The target was a GNAT family protein from Lactococcus.

Target sequence: MFIFTEFKTGKDIVKLTLPEVEHAKDLYEIVDKYRSYISRWLPGVDETNSLEDELNFIKFAREETASYKALFLTILLNDRAIGMVDLHNISEKNHRAEIGYWISKDFQGYGIMTESVKRLVEISFNELNIHKFIIMAETENLKSCAVAKRLDFEHEATLKEYLVYGDEFKDVYVYSKIVNG

Starting minibinder: SSRVALMILAARQAKDPGDLDRFFAFQFEVLARELFGDGSEEGRREFEAEVSELLSQLNEDQRARFRAATAPYL

This is the structural model for those sequences.
């Protein structure tokens, strides 16, 4: 298991690691338990209906990471998988990437996601030559927006009626952070 | 390249030699499939350039492990 970074949060140890098949059970149990909550913000979760679907996602995440189309990391809390953080839409030419993340509802409010995103930005700047980081979140996704705000991401734009959810159009905030040496 | 940078980061963070070997084998398989999978001369040159860049940034032990892990494909 590759530990890309680790940090303490209170008495607990959080690790960001490559996705492994051993993570699939924990991640699937979270998706299954909180499906309606997660699917509101992550529509792709509707395609994860079995442990086998989660195992296939782990394989996909490893392949996307190996090809550097994305960088997927599992969030482990005391070696239990509780969520994921990623870079996606990576532009090597422009030194830019978007950040995605989700965490079990049971583990929100402990600063874990904020520190995980902070560490991902640091590693990506220092080791992977990323200069600009983007978080896109629906304006109503208050928890996702709060992560960006706590990390001093700039509100760079509002994309009006950018997404459709049900029969409503939804606005999206574009948060960005430029890291300089 | 960014693939090379990720492999160097992983080589630095690996604590178990077996994890590094499995990582190199997997990364090489993906790299070979994407750059060399059609057998084209251009694909071969890109693949060889990526591997050369990687080897130039590994230490001697890491190079030996990379060569051993990827030998079936070379």
């Amino acid at each position: 298991m590759f530990i890309f970074t680790e940090f303490k949060t209170g008495k607990d140890i959080v690790k960001l690691t490559l996705p492994e098949v051993e993570h699939a059970k924990d991640l699937y149990e979270i998706v299954d338990k909180y499906r309606s909550y997660i699917s509101r913000w992550l529509p792709g979760v509707d395609e994860t209906n079995s442990l086998e679907d989660e195992l296939n996602f782990i394989k996909f995440a490893r392949e996307e990471t190996a090809s550097y189309k994305a960088l997927f990391l599992t969030i482990l809390l005391n070696d239990r998988a509780i969520g994921m953080v990623d870079l996606h839409n990576i532009s090597e030419k422009n030194h830019r990437a978007e950040i995605g993340y989700w965490i079990s509802k049971d583990f929100q409010g402990y600063g874990i996601m904020t520190e995980s995103v902070k560490r991902l930005v640091e590693i990506s700047f220092n080791e992977l030559n990323i200069h600009k980081f983007i978080i896109m979140a629906e304006t109503e996704n208050l928890k996702s927006c709060a992560v960006a705000k706590r990390l001093d991401f700039e509100h760079e734009a509002t994309l009006k009626e950018y997404l459709v959810y049900g029969d409503e159009f939804k606005d999206v905030y574009v948060y960005s952070k430029i890291v300089n040496g | 390249s960014s693939r090379v940078a990720l492999m160097i980061l992983a080589a630095r963070q690996a604590k178990d030699p077996g994890d590094l070997d499995r990582f190199f084998a997997f990364q090489f398989e993906v790299l070979a499939r994407e750059l060399f999978g059609d057998g084209s001369e251009e694909g071969r040159r890109e693949f060889e350039a990526e591997v050369s860049e990687l080897l130039s940034q590994l230490n001697e032990d890491q190079r030996a492990r990379f060569r051993a892990a990827t030998a079936p494909y070379l």

All the structures and binding effects described here were computed, and none was measured.

We begin with A5V, in the binder's first helix, where Ala5 only grazed the target's Glu127 and Leu128. Computed binding went down sharply, and the starting design remained the parent sequence. The variant could not be placed reliably on the target, perhaps because valine's branched side chain needed more room and suited the helix less well.

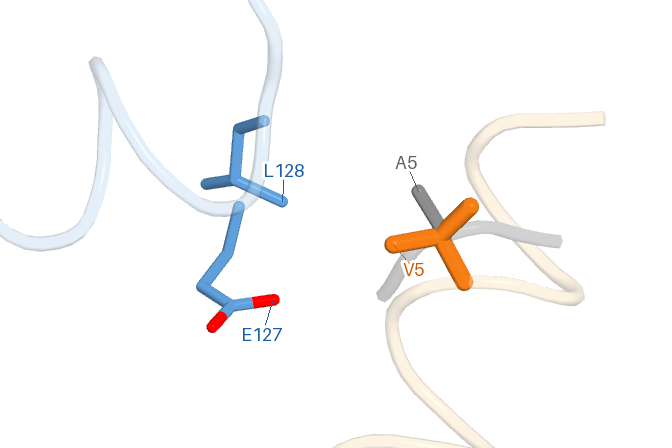
A5V beside target Glu127 and Leu128, with the old side chain gray, the new one orange and target residues blue. Throughout, dashed lines are the polar contacts of just the one model drawn; the text follows the consensus of the predictions, so the two can differ.

S2Q changed the beginning of that helix, where the serine lay against target Tyr68 and Glu92 and hydrogen-bonded to the glutamate. The result was a large predicted gain, and this design became the parent sequence. The binder's Gln2 kept a backbone hydrogen bond to Glu92, bonded to Tyr68, and reached target Leu128, touching it and bonding to its backbone. The longer amide probably found partners beyond serine's reach.

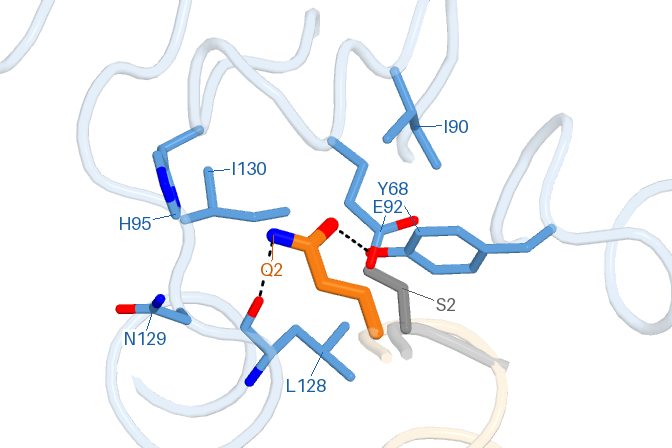
S2Q among target residues including Tyr68, Glu92 and Leu128.

Next came L6T+L20F. The binder's Leu6 nestled against target Phe4, Tyr68 and Leu71, while its Leu20, in the second helix, brushed target Phe2. The pair was predicted to weaken binding greatly, and no dependable bound structure emerged. A small polar threonine may have served that hydrophobic patch poorly, although the two effects could not be separated.

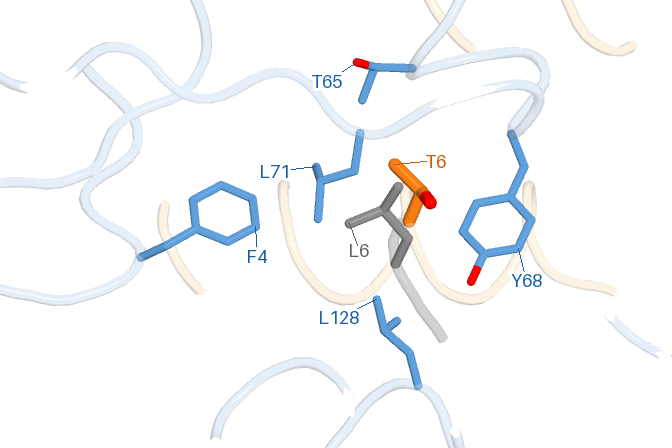
L6T overlaid on the parent's pose, near target Phe4, Tyr68 and Leu71.

V30G removed a second-helix side chain that rested on the target's Ala66 and Ser67. A large predicted loss followed. Glycine hardly reached either residue, and its flexibility may also have loosened the helix.

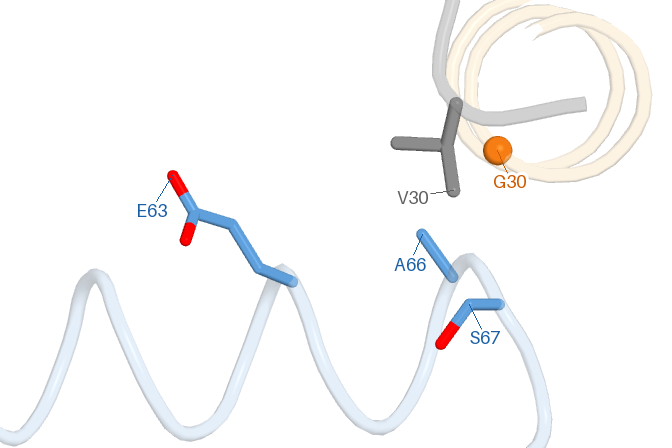
V30G opposite target Glu63, Ala66 and Ser67.

With Q2H, a ring replaced the glutamine that linked target Tyr68, Glu92 and Leu128. Computed binding fell steeply. Histidine bonded to Glu92 but lacked the hydrogen bonds to Tyr68 and the Leu128 backbone, which suggested that these underlay glutamine's advantage.

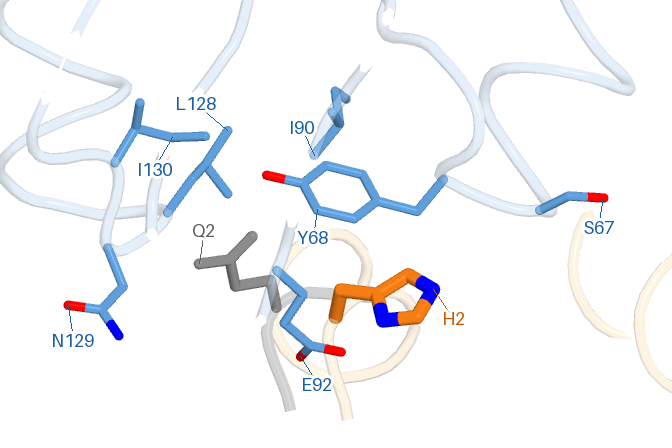
Q2H with target Tyr68, Glu92, Leu128 and their neighbours.

V30M put a longer hydrophobic side chain where valine met target Ala66 and Ser67. This was predicted to weaken binding considerably. Methionine touched target Glu63 and Ala66, while the binder's Arg3 and Leu6 lost some packing, so the extra length may have shifted how the binder sat.

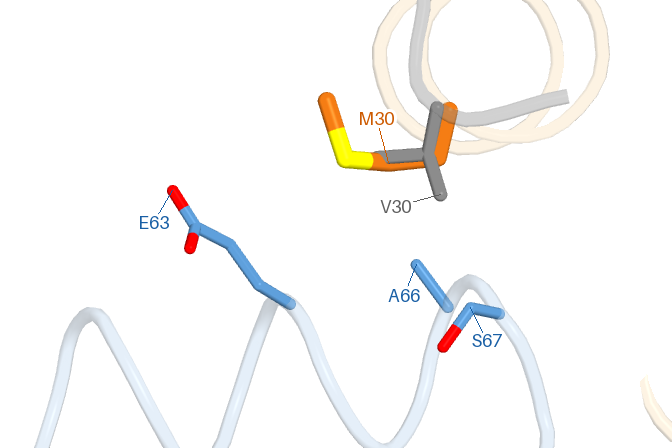
V30M beside target Glu63, Ala66 and Ser67.

Q2R exchanged the neutral amide between target Tyr68, Glu92 and Leu128 for a positive charge. The predicted loss was large, and the binder's placement became uncertain. Despite the nearby glutamate, arginine presumably could not reproduce glutamine's hydrogen-bond geometry.

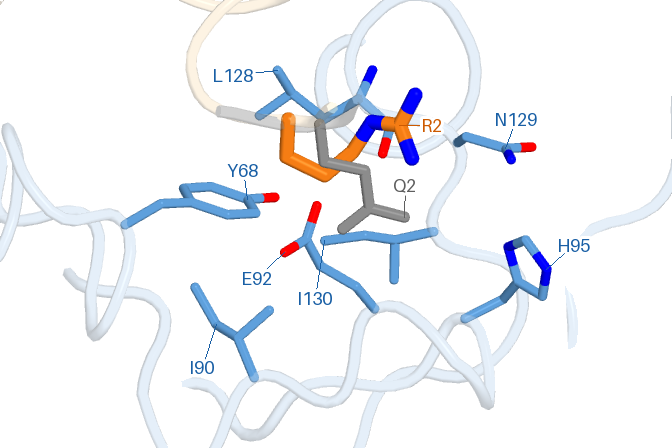
Q2R amid target residues including Tyr68, Glu92 and Leu128.

One position along, R3Y replaced an arginine that leaned on target Ser67 and Tyr68 and bonded to the Ser67 backbone. Computed binding went down. Tyrosine retained only the packing against Ser67, and the binder's Gln2 let go of target Leu128. Arginine thus seemed to help position its neighbour as well.

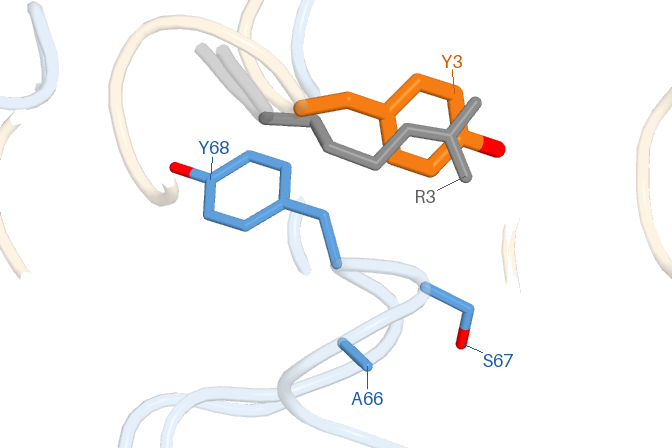
R3Y next to target Ala66, Ser67 and Tyr68.

S1N altered the binder's first residue, which made only glancing contact with target Glu92. It was predicted to weaken binding markedly. Asparagine touched Glu92 just as lightly, so local contacts offered no explanation, although the binder's Arg3 did lose its hydrogen bond to target Ser67.

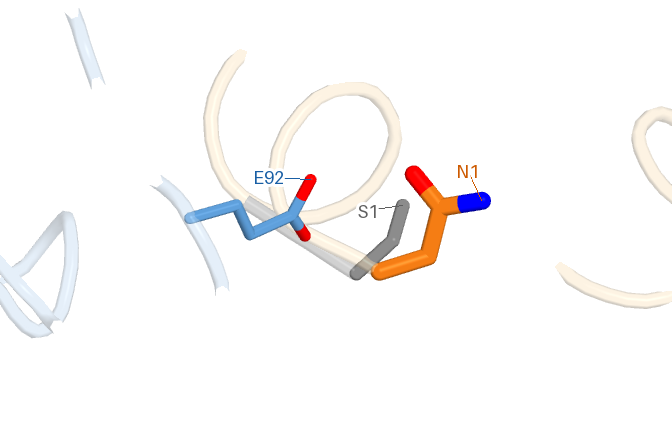
S1N near target Glu92.

A5I enlarged the alanine at the edge of target Glu127 and Leu128. Computed binding dropped far below that of the parent sequence, with no trustworthy bound arrangement. Together with the valine result, this suggested that the site disfavoured side chains branching close to the backbone.

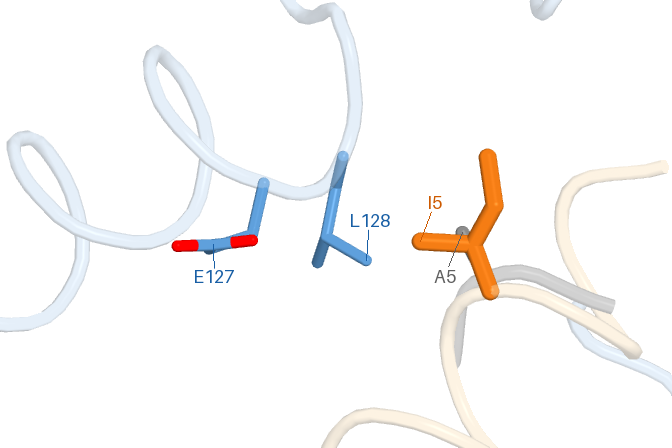
A5I facing target Glu127 and Leu128.

In the second helix, F26R replaced a ring lying across the target's Arg62, Glu63 and Ala66. It brought a heavy predicted loss and left the complex poorly defined. Losing the flat packing surface was a plausible cause, as was repulsion from Arg62.

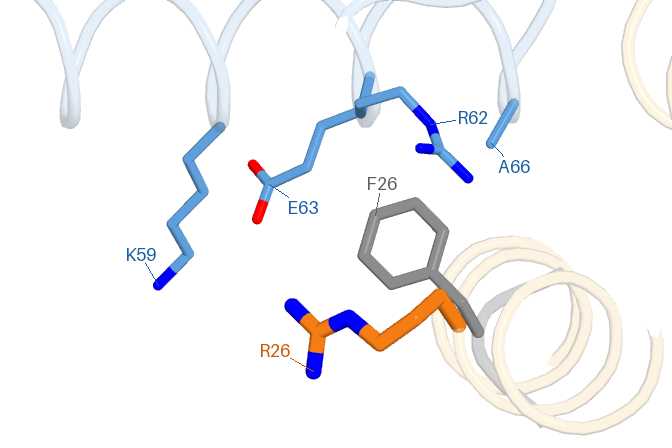
F26R overlaid on the parent's pose, with target Lys59, Arg62, Glu63 and Ala66.

I8V trimmed a first-helix residue that had no consistent contact with the target. The substitution was predicted to strengthen binding, and it joined S2Q in the parent sequence. Valine also stayed clear of the target, but the binder's Leu6 now reached target Leu128. The benefit was probably indirect, perhaps through a small adjustment of the helix.

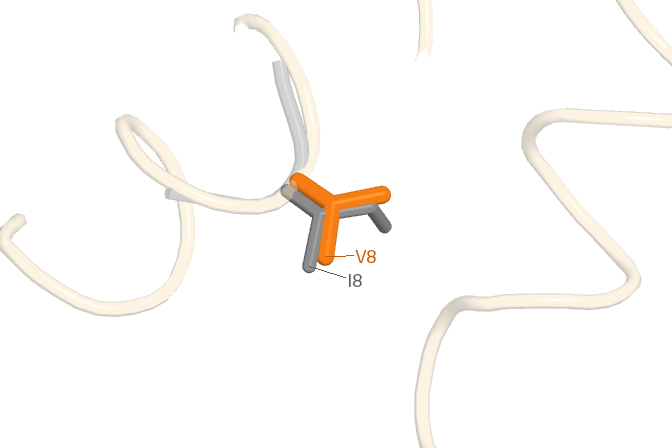
I8V, with no target residue near enough to be drawn.

Q2H+L6D changed both the glutamine bonded to target Tyr68, Glu92 and Leu128 and the leucine seated against target Phe4, Tyr68, Leu71 and Leu128. Computed binding went down severely, and no reliable placement was found. Histidine had already been costly alone, and a charged aspartate in a hydrophobic patch may have added to the penalty.

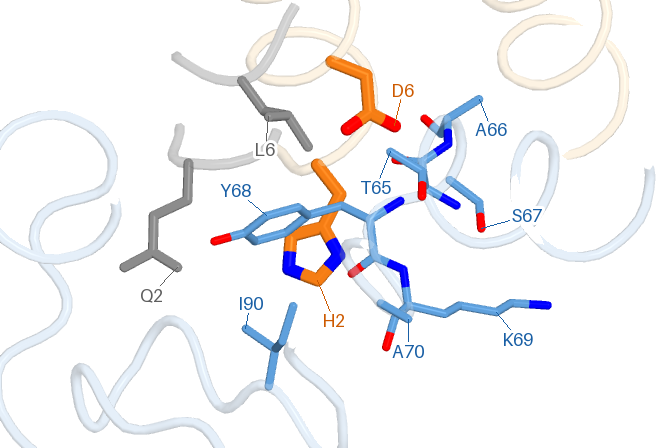
Q2H+L6D overlaid on the parent's pose, near target residues including Thr65, Tyr68 and Lys69.

A14I added bulk in the loop after the first helix, where alanine touched target Phe2. Predicted binding was essentially unchanged, so the parent sequence stayed. Isoleucine also met Phe2, as did the binder's Leu6 and Leu9 now, but Leu6 left target Phe4 and the binder's Gln13 left target Ile3. The gains and losses may have cancelled.

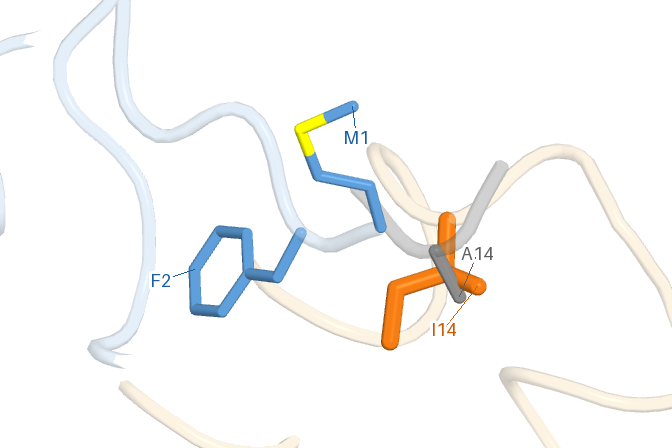
A14I beside target Met1 and Phe2.

L9Y+F66V combined two distant substitutions. The binder's Leu9, in the first helix, contacted target Phe4 and Glu127, whereas its Phe66, in the fourth, had no lasting target contact. This design gave a predicted gain, and both substitutions were carried forward. Tyrosine kept leucine's partners, added target Ile123 and hydrogen-bonded to the Phe4 backbone, while valine remained off the interface. The binder's Ala5 and Ala10 also gained packing, although its Gln13 lost hold of target Ile3. Tyrosine's reach and hydroxyl offered a likely explanation, but neither substitution was tested alone.

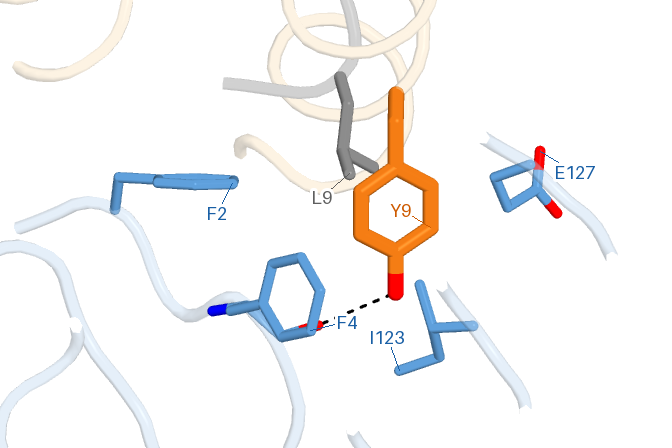
L9Y among target Phe2, Phe4, Ile123 and Glu127.

A14I was then applied to this new parent sequence, in which the alanine no longer touched the target consistently. Computed binding went up, and the substitution was kept. Isoleucine reached target Phe2, as did the binder's Leu6 and Phe23, and its Gln13 bonded to the backbone of target Ile3. Context seemed to matter, since the larger side chain now supplied a missing contact, where earlier it had replaced an existing one.

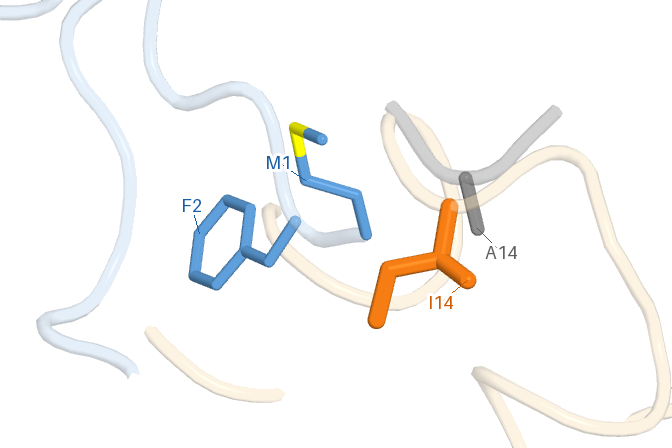
A14I with target Met1 and Phe2.

L6F introduced a ring where leucine lay among target Phe2, Tyr68, Leu71 and Leu128. Computed binding held about level, and leucine stayed. Phenylalanine traded Leu128 for target Thr65 and kept the other partners, suggesting that either large hydrophobic residue could fill this patch.

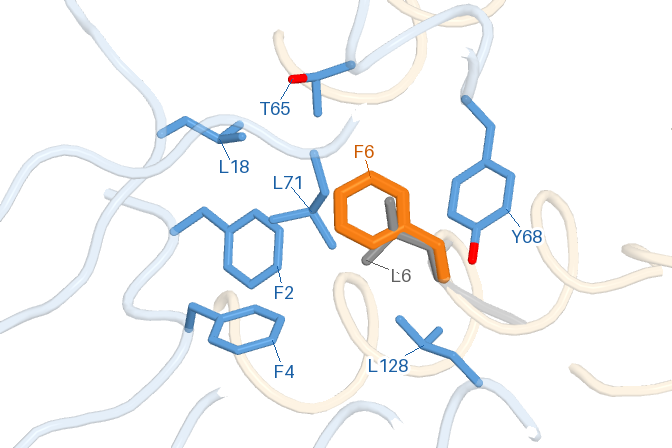
L6F surrounded by target residues including Phe2, Thr65, Tyr68 and Leu71.

Y9M+V30Y replaced the tyrosine spanning target Phe2, Phe4, Ile123 and Glu127, along with the valine on target Ala66. The outcome was a large predicted loss. Methionine touched only Phe4 and Glu127, without the backbone hydrogen bond, while the new tyrosine spread over target Glu63, Ala66 and Ser67. Lost contacts at binder position 9, excess bulk at 30, or both could have been responsible.

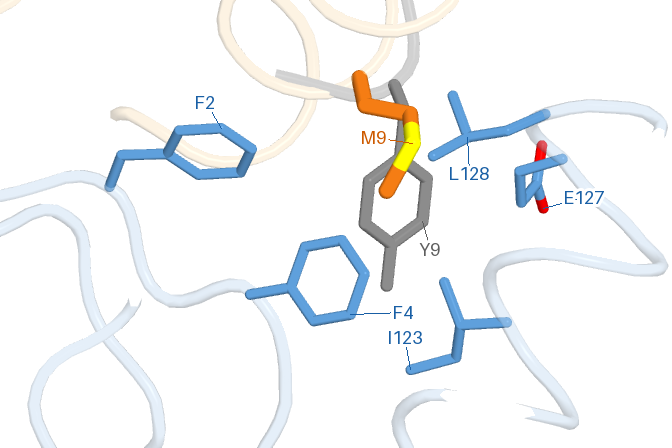
Y9M near target Phe2, Phe4, Ile123, Glu127 and Leu128.

The best design overall carried S2Q+I8V+L9Y+A14I+F66V. It had a confidently modelled interface and was predicted to bind far more strongly than the start.

Final sequence: SQRVALMVYAARQIKDPGDLDRFFAFQFEVLARELFGDGSEEGRREFEAEVSELLSQLNEDQRARVRAATAPYL

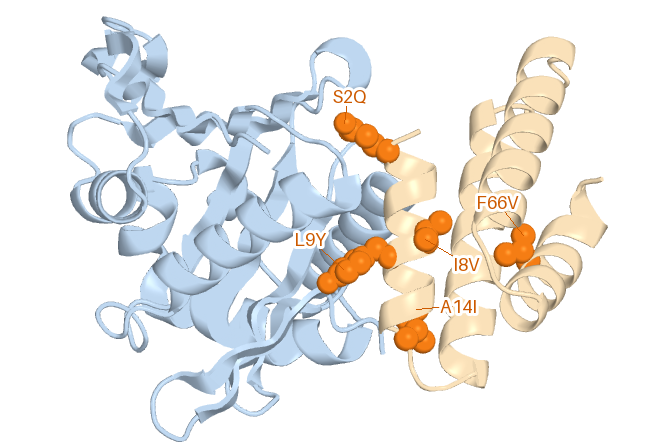
The whole final complex, with the target pale blue, the binder pale orange and side chains that differ from the start as orange spheres.

So what did this target want? On the binder's first helix, the predictions favored glutamine at position 2, bonding to target Tyr68 and the Leu128 backbone, and arginine at 3, bonding to the backbone of target Ser67. They favored a small alanine at 5 and leucine or phenylalanine at 6. Tyrosine at 9, introduced together with valine at 66, reached the backbone of target Phe4, and in that setting isoleucine at 14 helped cover target Phe2. Valine at 8 helped without direct contact.

On the binder's second helix, the predictions favored keeping an aromatic ring at 26 and a compact valine at 30 against the target helix around Ala66. The choices they argued against were histidine or arginine at 2, tyrosine at 3, branched residues at 5, arginine at 26, glycine or a long side chain at 30 and, for unclear reasons, asparagine at 1. Polar or charged residues at 6 also looked unfavorable, though they appeared only in paired substitutions.